Shaping a minibinder for the UPF0311 protein JO391_00350

The target is JO391_00350, a UPF0311 family protein from Alphaproteobacteria. The binding site lies mostly on its strands and neighboring loops, where hydrophobic side chains mix with several arginines.

Target sequence: MTHFAEFRVQVGSPVILGNDGFGEARIVPILGGTVSGPGLVGTILPGGADEQRIRADGLTRIHARYVIRAEDGALIRVDSQGLRHAAPEVMAALMRGERVDPALVYFRTVIRFETAAAAHEALNRSLFLSEGQREPEAVVLRLTRF

The starting design is a 79-residue minibinder: SAENERFSFELVEGFLEFSQELSDEVKAMEPFFFDEFMEILRGTLVEHYEVVNGRPATDAFLAHLDENLDRVTELHNAN

The predicted pose of the binder on its target:
């Protein structure tokens, strides 16, 4: 398994949309961040968001979309979908934005990229698994190509 | 192109190989989490095919995808 990159996604306070019968909906704004690793180096642009839905059984569905500016100036769209789950007390701490022991949380996403930049064209054909960790003001993702 | 089509088929096979390398993690995954994640993965692989090949997923690709994902499910169900 080859490490591709680590994303540090800076997040803001959630916008709570409420429970519409399909779970608790919220939008977590993405404020910026960094990308580092052998596969990609760059910054995360503000303006993206993680659209979440939290089911009655506590399972959180994640759909985050944002843009990376690579070191060479190329723009790369990120589409990240996945799941997060933990015991109720741990989920409550996560909802407050607190750091929790990552061993207590199952957090995985599948990441797809889109770019028009010729130097990064191979990303369009690749898929990645991420393992995620929630911190008070950031989400840290470690990406592996599959 | 034929190259992109072949790449899409190989990507699905690569995911199966990836899952086999992490067999202990796959086996430990809670069933409801596994079921939901496999739905997300399937949708992502179909979308990826459609973007890469510029057309809807073919019956041949969907059959290949489902066969490989069934093998991951068998891995999850094993002792």
């Amino acid at each position: 398994m080859t490490h591709f990159a680590e994303f540090r996604v800076q997040v803001g306070s959630p916008v709570i949309l409420g429970n519409d019968g399909f779970g608790e909906a919220r939008i977590v704004p993405i404020l910026g961040g960094t990308v580092s690793g052998p596969g990609l180096v760059g910054t995360i642009l503000p303006g993206g968001a993680d659209e979440q839905r939290i089911r009655a059984d506590g399972l959180t569905r994640i759909h985050a979309r944002y843009v990376i500016r690579a070191e060479d100036g190329a723009l790369i769209r990120v589409d990240s979908q996945g799941l997060r789950h933990a015991a109720p007390e741990v989920m409550a701490a996560l909802m407050r934005g607190e750091r929790v022991d990552p061993a207590l949380v199952y957090f995985r996403t599948v990441i797809r990229f889109e770019t028009a930049a010729a130097a990064h064209e191979a990303l369009n054909r690749s898929l990645f698994l991420s393992e995620g960790q929630r911190e008070p003001e950031a989400v840290v993702l470690r990406l592996t190509r599959f | 192109s034929a190259e992109n089509e072949r790449f899409s088929f190989e990507l699905v096979e690569g995911f199966l190989e990836f899952s086999q390398e992490l067999s202990d993690e796959v086996k430990a995954m809670e069933p409801f989490f596994f079921d939901e994640f496999m739905e997300i993965l399937r949708g992502t692989l179909v979308e990826h095919y459609e973007v890469v090949n510029g057309r809807p997923a073919t019956d041949a690709f969907l059959a290949h995808l489902d066969e490989n994902l069934d093998r991951v499910t068998e891995l999850h169900n094993a002792n």

The binder meets the site with its first two helices. All structures and effects on binding described here come from computation and may not hold in an experiment. Each round makes one mutation in the best design so far and is judged against that design.

What happens with L41K, in the binder's second helix? It is predicted to weaken binding greatly. Leu41 rests against the target's Val110 and Phe146, and with lysine there the binder cannot be placed reliably. The likely cost is burying a charge on a hydrophobic patch.

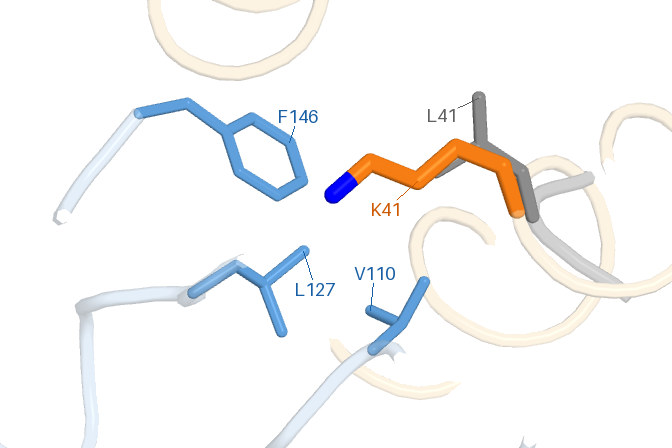
L41K is laid onto the earlier design's pose, with the old side chain in gray, the new one in orange, and target residues Val110, Leu127 and Phe146 in blue. These views use one predicted model apiece and draw its polar contacts as dashes; the text follows the consensus of the predictions, so the two can differ.

How does F18L, in the first helix, fare? It outperforms the starting design in silico and is kept. Phe18 touches the target's Met1, Leu129, Thr144 and Phe146, and in this model leucine retains the first three. The backbone of binder Ala28 also gains a hydrogen bond to target Tyr106. A smaller hydrophobic side chain may let the helix settle more comfortably.

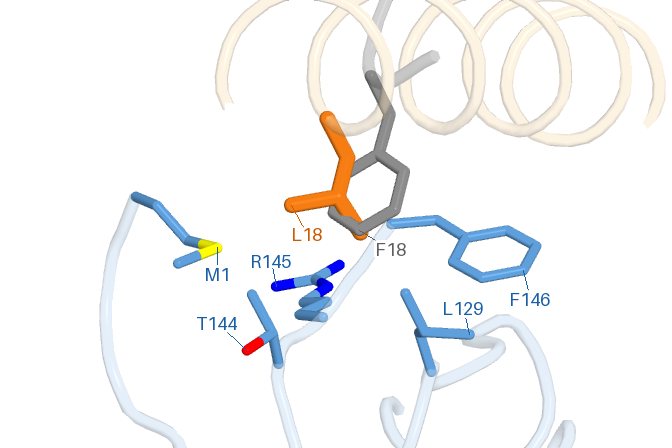
F18L is shown with target residues Met1, Leu129, Thr144, Arg145 and Phe146.

What does F7T do near the start of that helix? It is expected to enhance affinity and is carried forward with F18L. Phe7 lies against the target's Arg125, which threonine only grazes, while binder Leu41 regains a contact with target Val110. The ring seems dispensable, although the contacts do not fully explain why removing it helps.

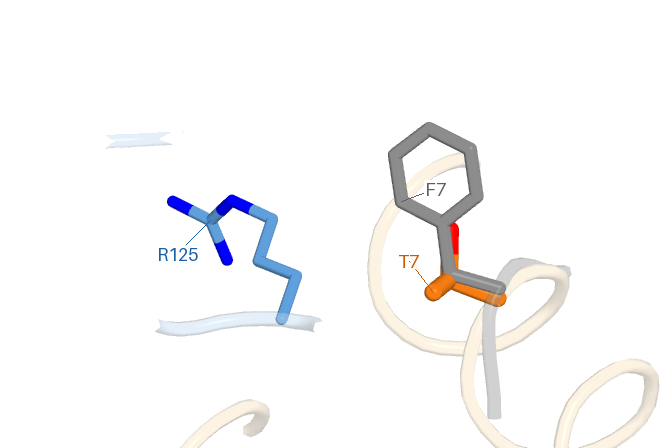
F7T is shown beside target Arg125.

What follows from F33V, early in the second helix? The modelled interaction gets much stronger, and the mutation joins the best design so far. Phe33 spreads across target Leu59, Leu83, Arg84, His85, Tyr106 and Arg108, whereas valine keeps only Leu59, His85 and Tyr106.

Nearby, binder Phe32 now reaches target Asp57, binder Glu36 reaches target Leu83, and binder Glu25 is no longer near the like charge of target Glu131. The binder's Phe37 and Leu41 give up contacts with target Thr109 and Phe146, respectively. The ring may have been crowding the interface, so that a side chain touching less lets its neighbors fit better.

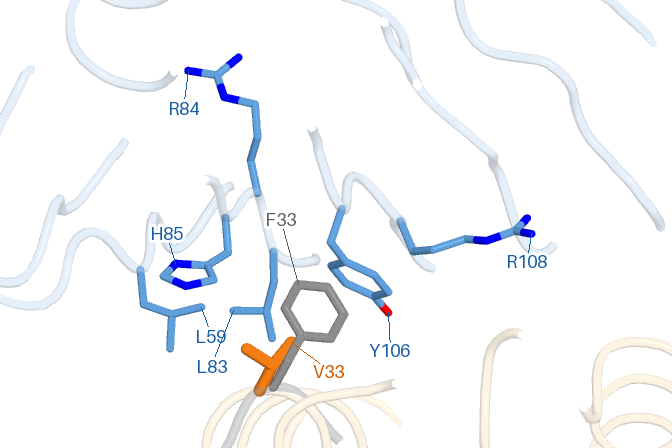
F33V is shown among target residues Leu59, Leu83, Arg84, His85, Tyr106 and Arg108.

And E36I, one turn further along? It is computed to be highly unfavorable and is dropped. Glu36 forms salt bridges with the target's Arg55 and Arg61 and leans on its Leu59 and Leu83. Isoleucine keeps only Leu83, and binder residues 32, 33 and 37 each lose a contact. The paired charges probably anchor this stretch of helix in a way that hydrophobic contact cannot replace.

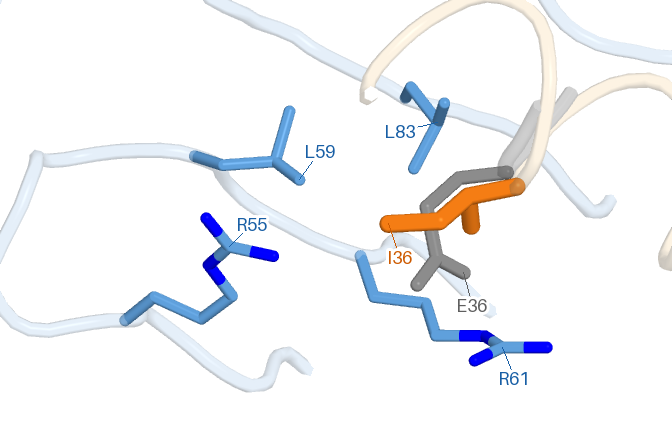
E36I is shown with target residues Arg55, Leu59, Arg61 and Leu83.

How does the design respond to L11F in the first helix? It underperforms by a wide margin in silico, so leucine stays. Leu11 sits on the target's Leu127, and phenylalanine extends to Arg125 and Ser126 as well. However, the binder's Glu21, Phe37 and Leu45 lose their packing against target Met1, Leu129 and Leu127, respectively. The larger ring appears to gain its own contacts at the expense of the overall fit.

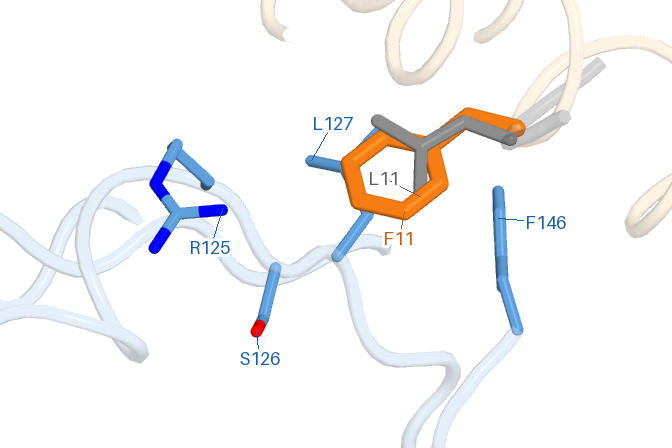
L11F is shown with target residues Arg125, Ser126, Leu127 and Phe146.

What comes of F32H, near the beginning of the second helix? Predicted binding is about the same, and Phe32 is retained. Phenylalanine lies against the target's Asp57, Leu59 and His85, while the smaller, more polar histidine only brushes them. Close packing at this position seems to contribute little.

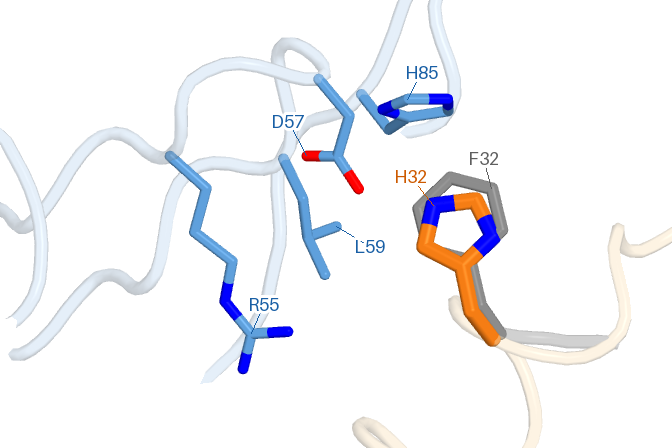
F32H is shown with target residues Arg55, Asp57, Leu59 and His85.

What is the effect of F15I in the first helix? It is expected to reduce affinity and is set aside. Both side chains touch the target's Phe146, so the contacts alone do not account for the difference. Two aromatic rings may simply fit together better here than a ring and a branched aliphatic chain.

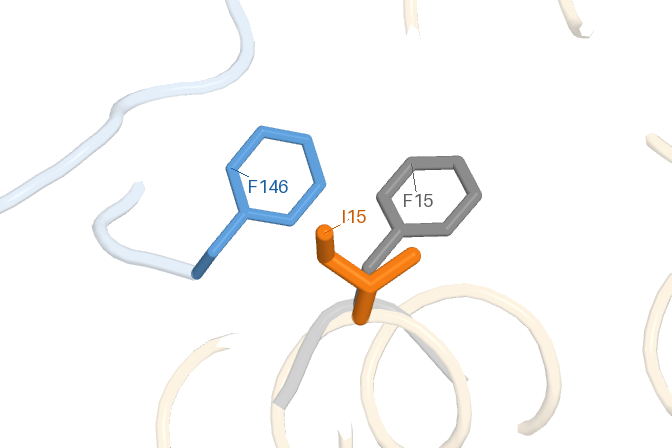
F15I is shown beside target Phe146.

How does I40S, in the middle of the second helix, turn out? The modelled interaction gets far weaker, and Ile40 remains. Isoleucine covers the target's Arg61, Gln81, Gly82 and Leu83, whereas the serine variant has no dependable bound arrangement. Because glycine lacks a side chain, Gly82 plausibly leaves a hollow that isoleucine fills and small, polar serine cannot.

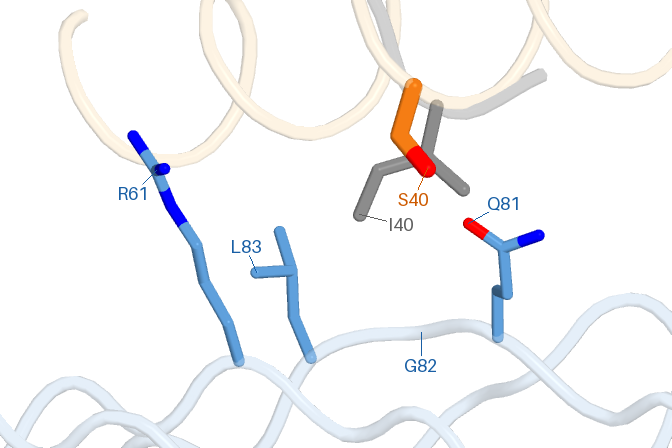
I40S is shown with target residues Arg61, Gln81, Gly82 and Leu83.

What about T44V, on the next turn? It is computed to be roughly neutral and is not adopted. Thr44 meets the target's Val110 and Leu127, and valine keeps both while adding Gln81. The two side chains have similar outlines, which suggests that shape matters more here than threonine's hydroxyl group.

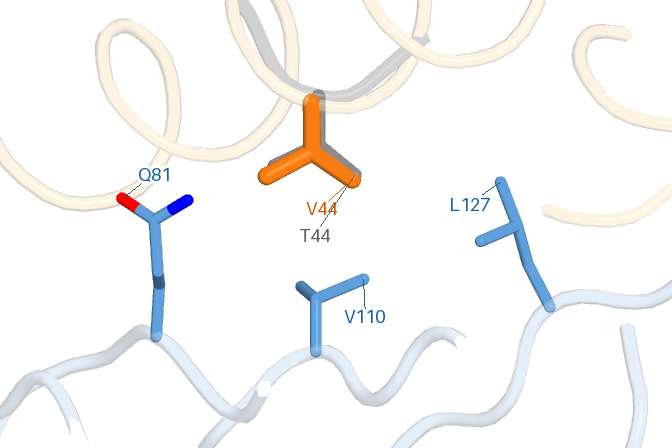
T44V is shown with target residues Gln81, Val110 and Leu127.

What does E25R, late in the first helix, bring? This mutation is predicted to weaken binding, so glutamate stays. Glu25 makes a salt bridge with the target's Arg108. Arginine pairs with target Glu131 instead but puts a positive charge near Arg108, and binder Val33 loses touch with target Leu59. The new pairing apparently fails to make up for the lost one and the added repulsion.

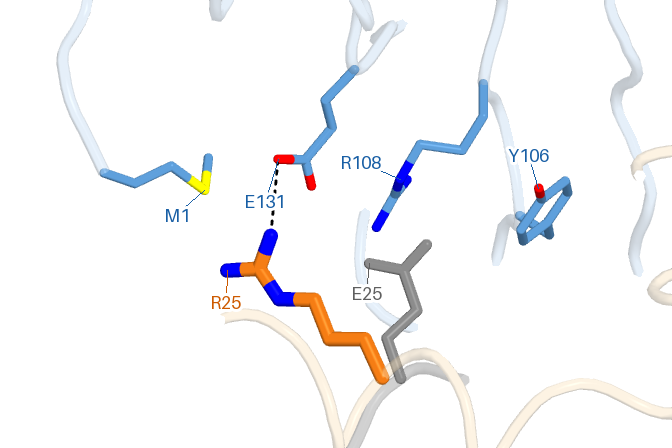
E25R is shown with target residues Met1, Tyr106, Arg108 and Glu131.

How does F37Y, in the second helix, compare? It is expected to reduce affinity sharply and is discarded. Phe37 nestles among the target's Leu83, Arg108, Val110 and Leu129. Tyrosine loses Val110 and makes only glancing contact with the others and with Tyr106. Its hydroxyl probably finds neither room nor a polar partner, and new contacts by binder Glu25, Leu41 and Leu45 do not compensate.

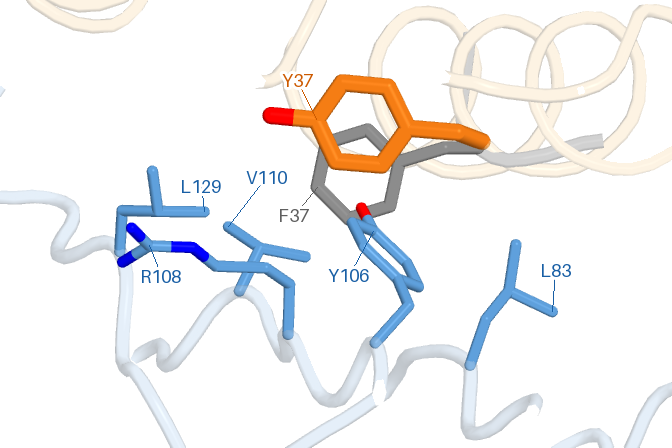
F37Y is shown among target residues Leu83, Tyr106, Arg108, Val110 and Leu129.

What happens with E21D in the first helix? The variant performs on a par with the best design so far in silico, and Glu21 is kept. Glutamate lies against the target's Met1 and forms a hydrogen bond to its backbone. The shorter aspartate keeps the packing without the hydrogen bond, so that bond seems to be worth little.

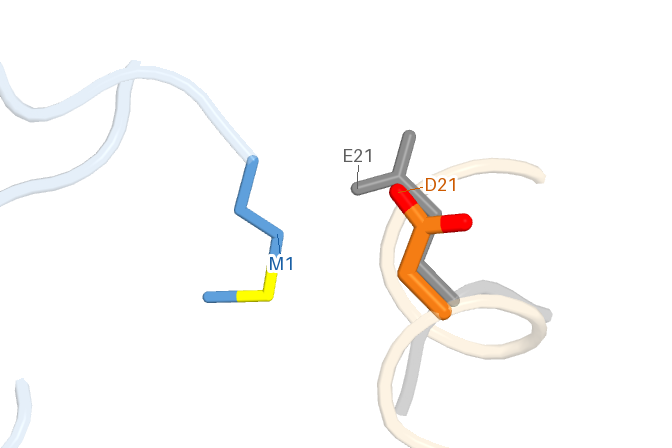
E21D is shown beside target Met1.

What does L18P do at a position already mutated once? It is predicted to weaken binding severely, and leucine stays. In the best design so far, Leu18 touches the target's Met1, Leu129, Thr144 and Phe146. Proline makes no lasting contact, and binder Glu21 and Leu22 also lose interactions with target Met1. Proline cannot donate a backbone hydrogen bond, so it probably distorts the first helix as well as removing the packing.

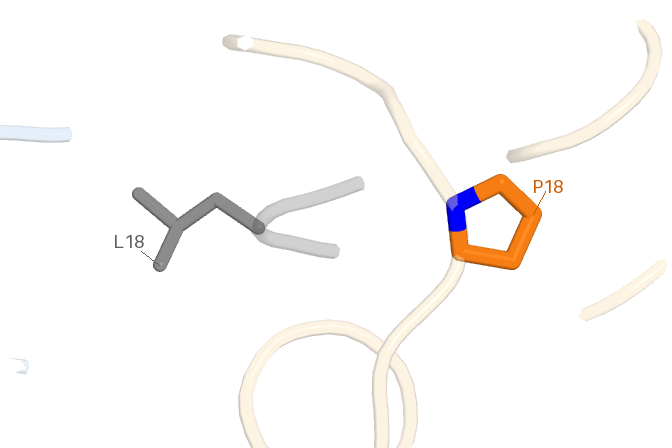
L18P is shown with the old binder laid onto the new pose and no target residue drawn.

And A28S, at the end of the first helix? The modelled interaction is essentially unchanged, and alanine remains. Despite the backbone hydrogen bond seen in an earlier round, Ala28 now has no consistent contact with the target, and neither does serine. That probably explains why the swap matters so little.

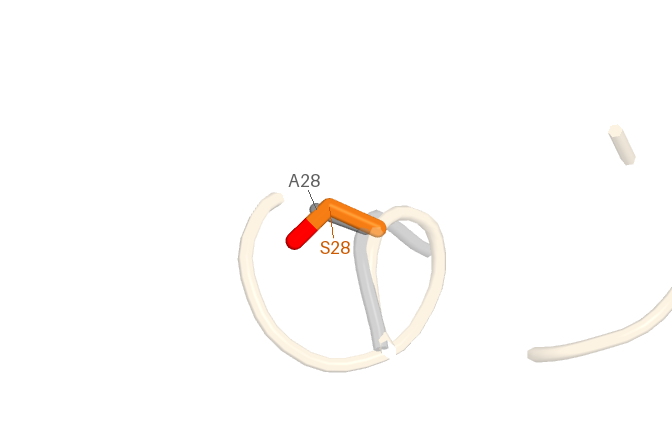
A28S is shown with no target residue close enough to be drawn.

How does E21L, another substitution for the binder's Glu21, fare? Expected affinity hardly moves, and the mutation is not taken up. Like aspartate, leucine still touches the target's Met1 but lacks the hydrogen bond to its backbone. Together, the two rounds suggest that this position needs neither that bond nor a negative charge.

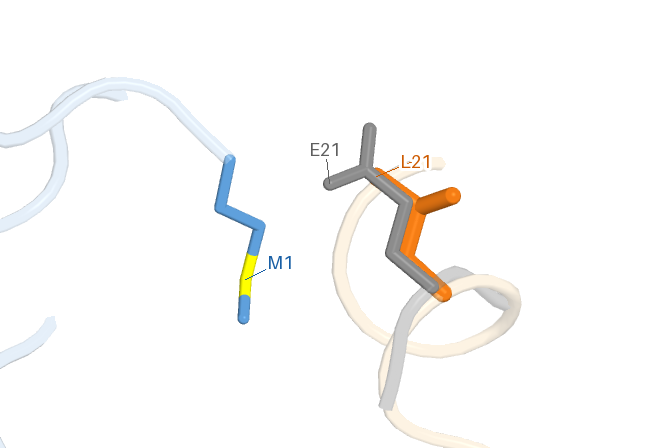
E21L is shown beside target Met1.

What comes of N4L, near the binder's amino terminus? It is computed to make no real difference, so Asn4 stays. Asparagine only skims the target's Arg125, while leucine settles against it. As at position 7, extra packing on this arginine from the first helix seems to offer no advantage.

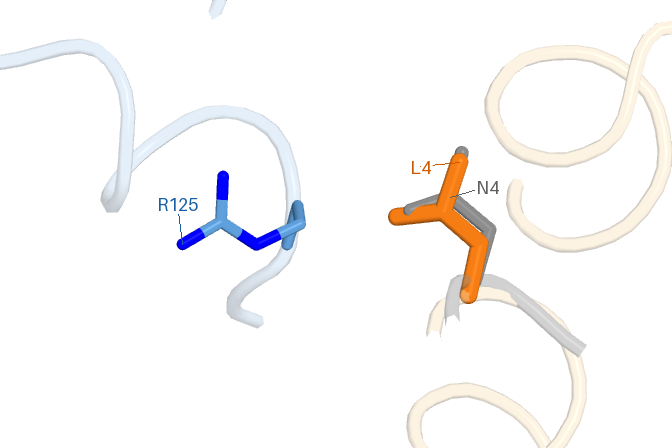
N4L is shown beside target Arg125.

Which design comes out best overall? It carries F18L, F7T and F33V, and it far outperforms the starting design in silico.

Its sequence is: SAENERTSFELVEGFLELSQELSDEVKAMEPFVFDEFMEILRGTLVEHYEVVNGRPATDAFLAHLDENLDRVTELHNAN

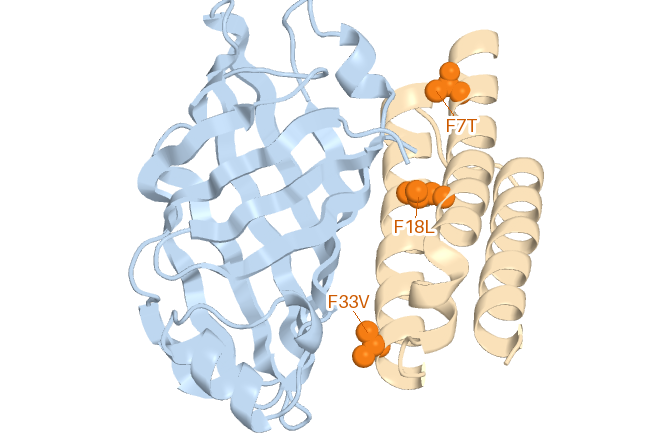
The whole final complex is shown with the target in pale blue, the binder in pale orange, and the side chains changed by F7T, F18L and F33V as orange spheres.

What, then, does this target want from a binder? The predictions favor a hydrophobic center on the second helix: Phe37 among target Leu83, Val110 and Leu129, Ile40 over target Gly82, and Leu41 on target Val110. On the first helix they favor aromatic Phe15 against target Phe146. They also favor acidic side chains facing the arginines, with binder Glu36 paired to Arg55 and Arg61 and binder Glu25 to Arg108. The binder's Glu47 and His48 meet target Arg112, but no round tests their importance.

Fit appears to count for more than bulk. The predictions prefer threonine at binder position 7, leucine at 11 and 18, and valine at 33, each over phenylalanine, while positions 4, 21, 28, 32 and 44 tolerate the substitutions tried. They advise against adding a charge or hydroxyl to the hydrophobic center, removing the negative charge at 36 or reversing it at 25, and placing proline in the middle of the first helix.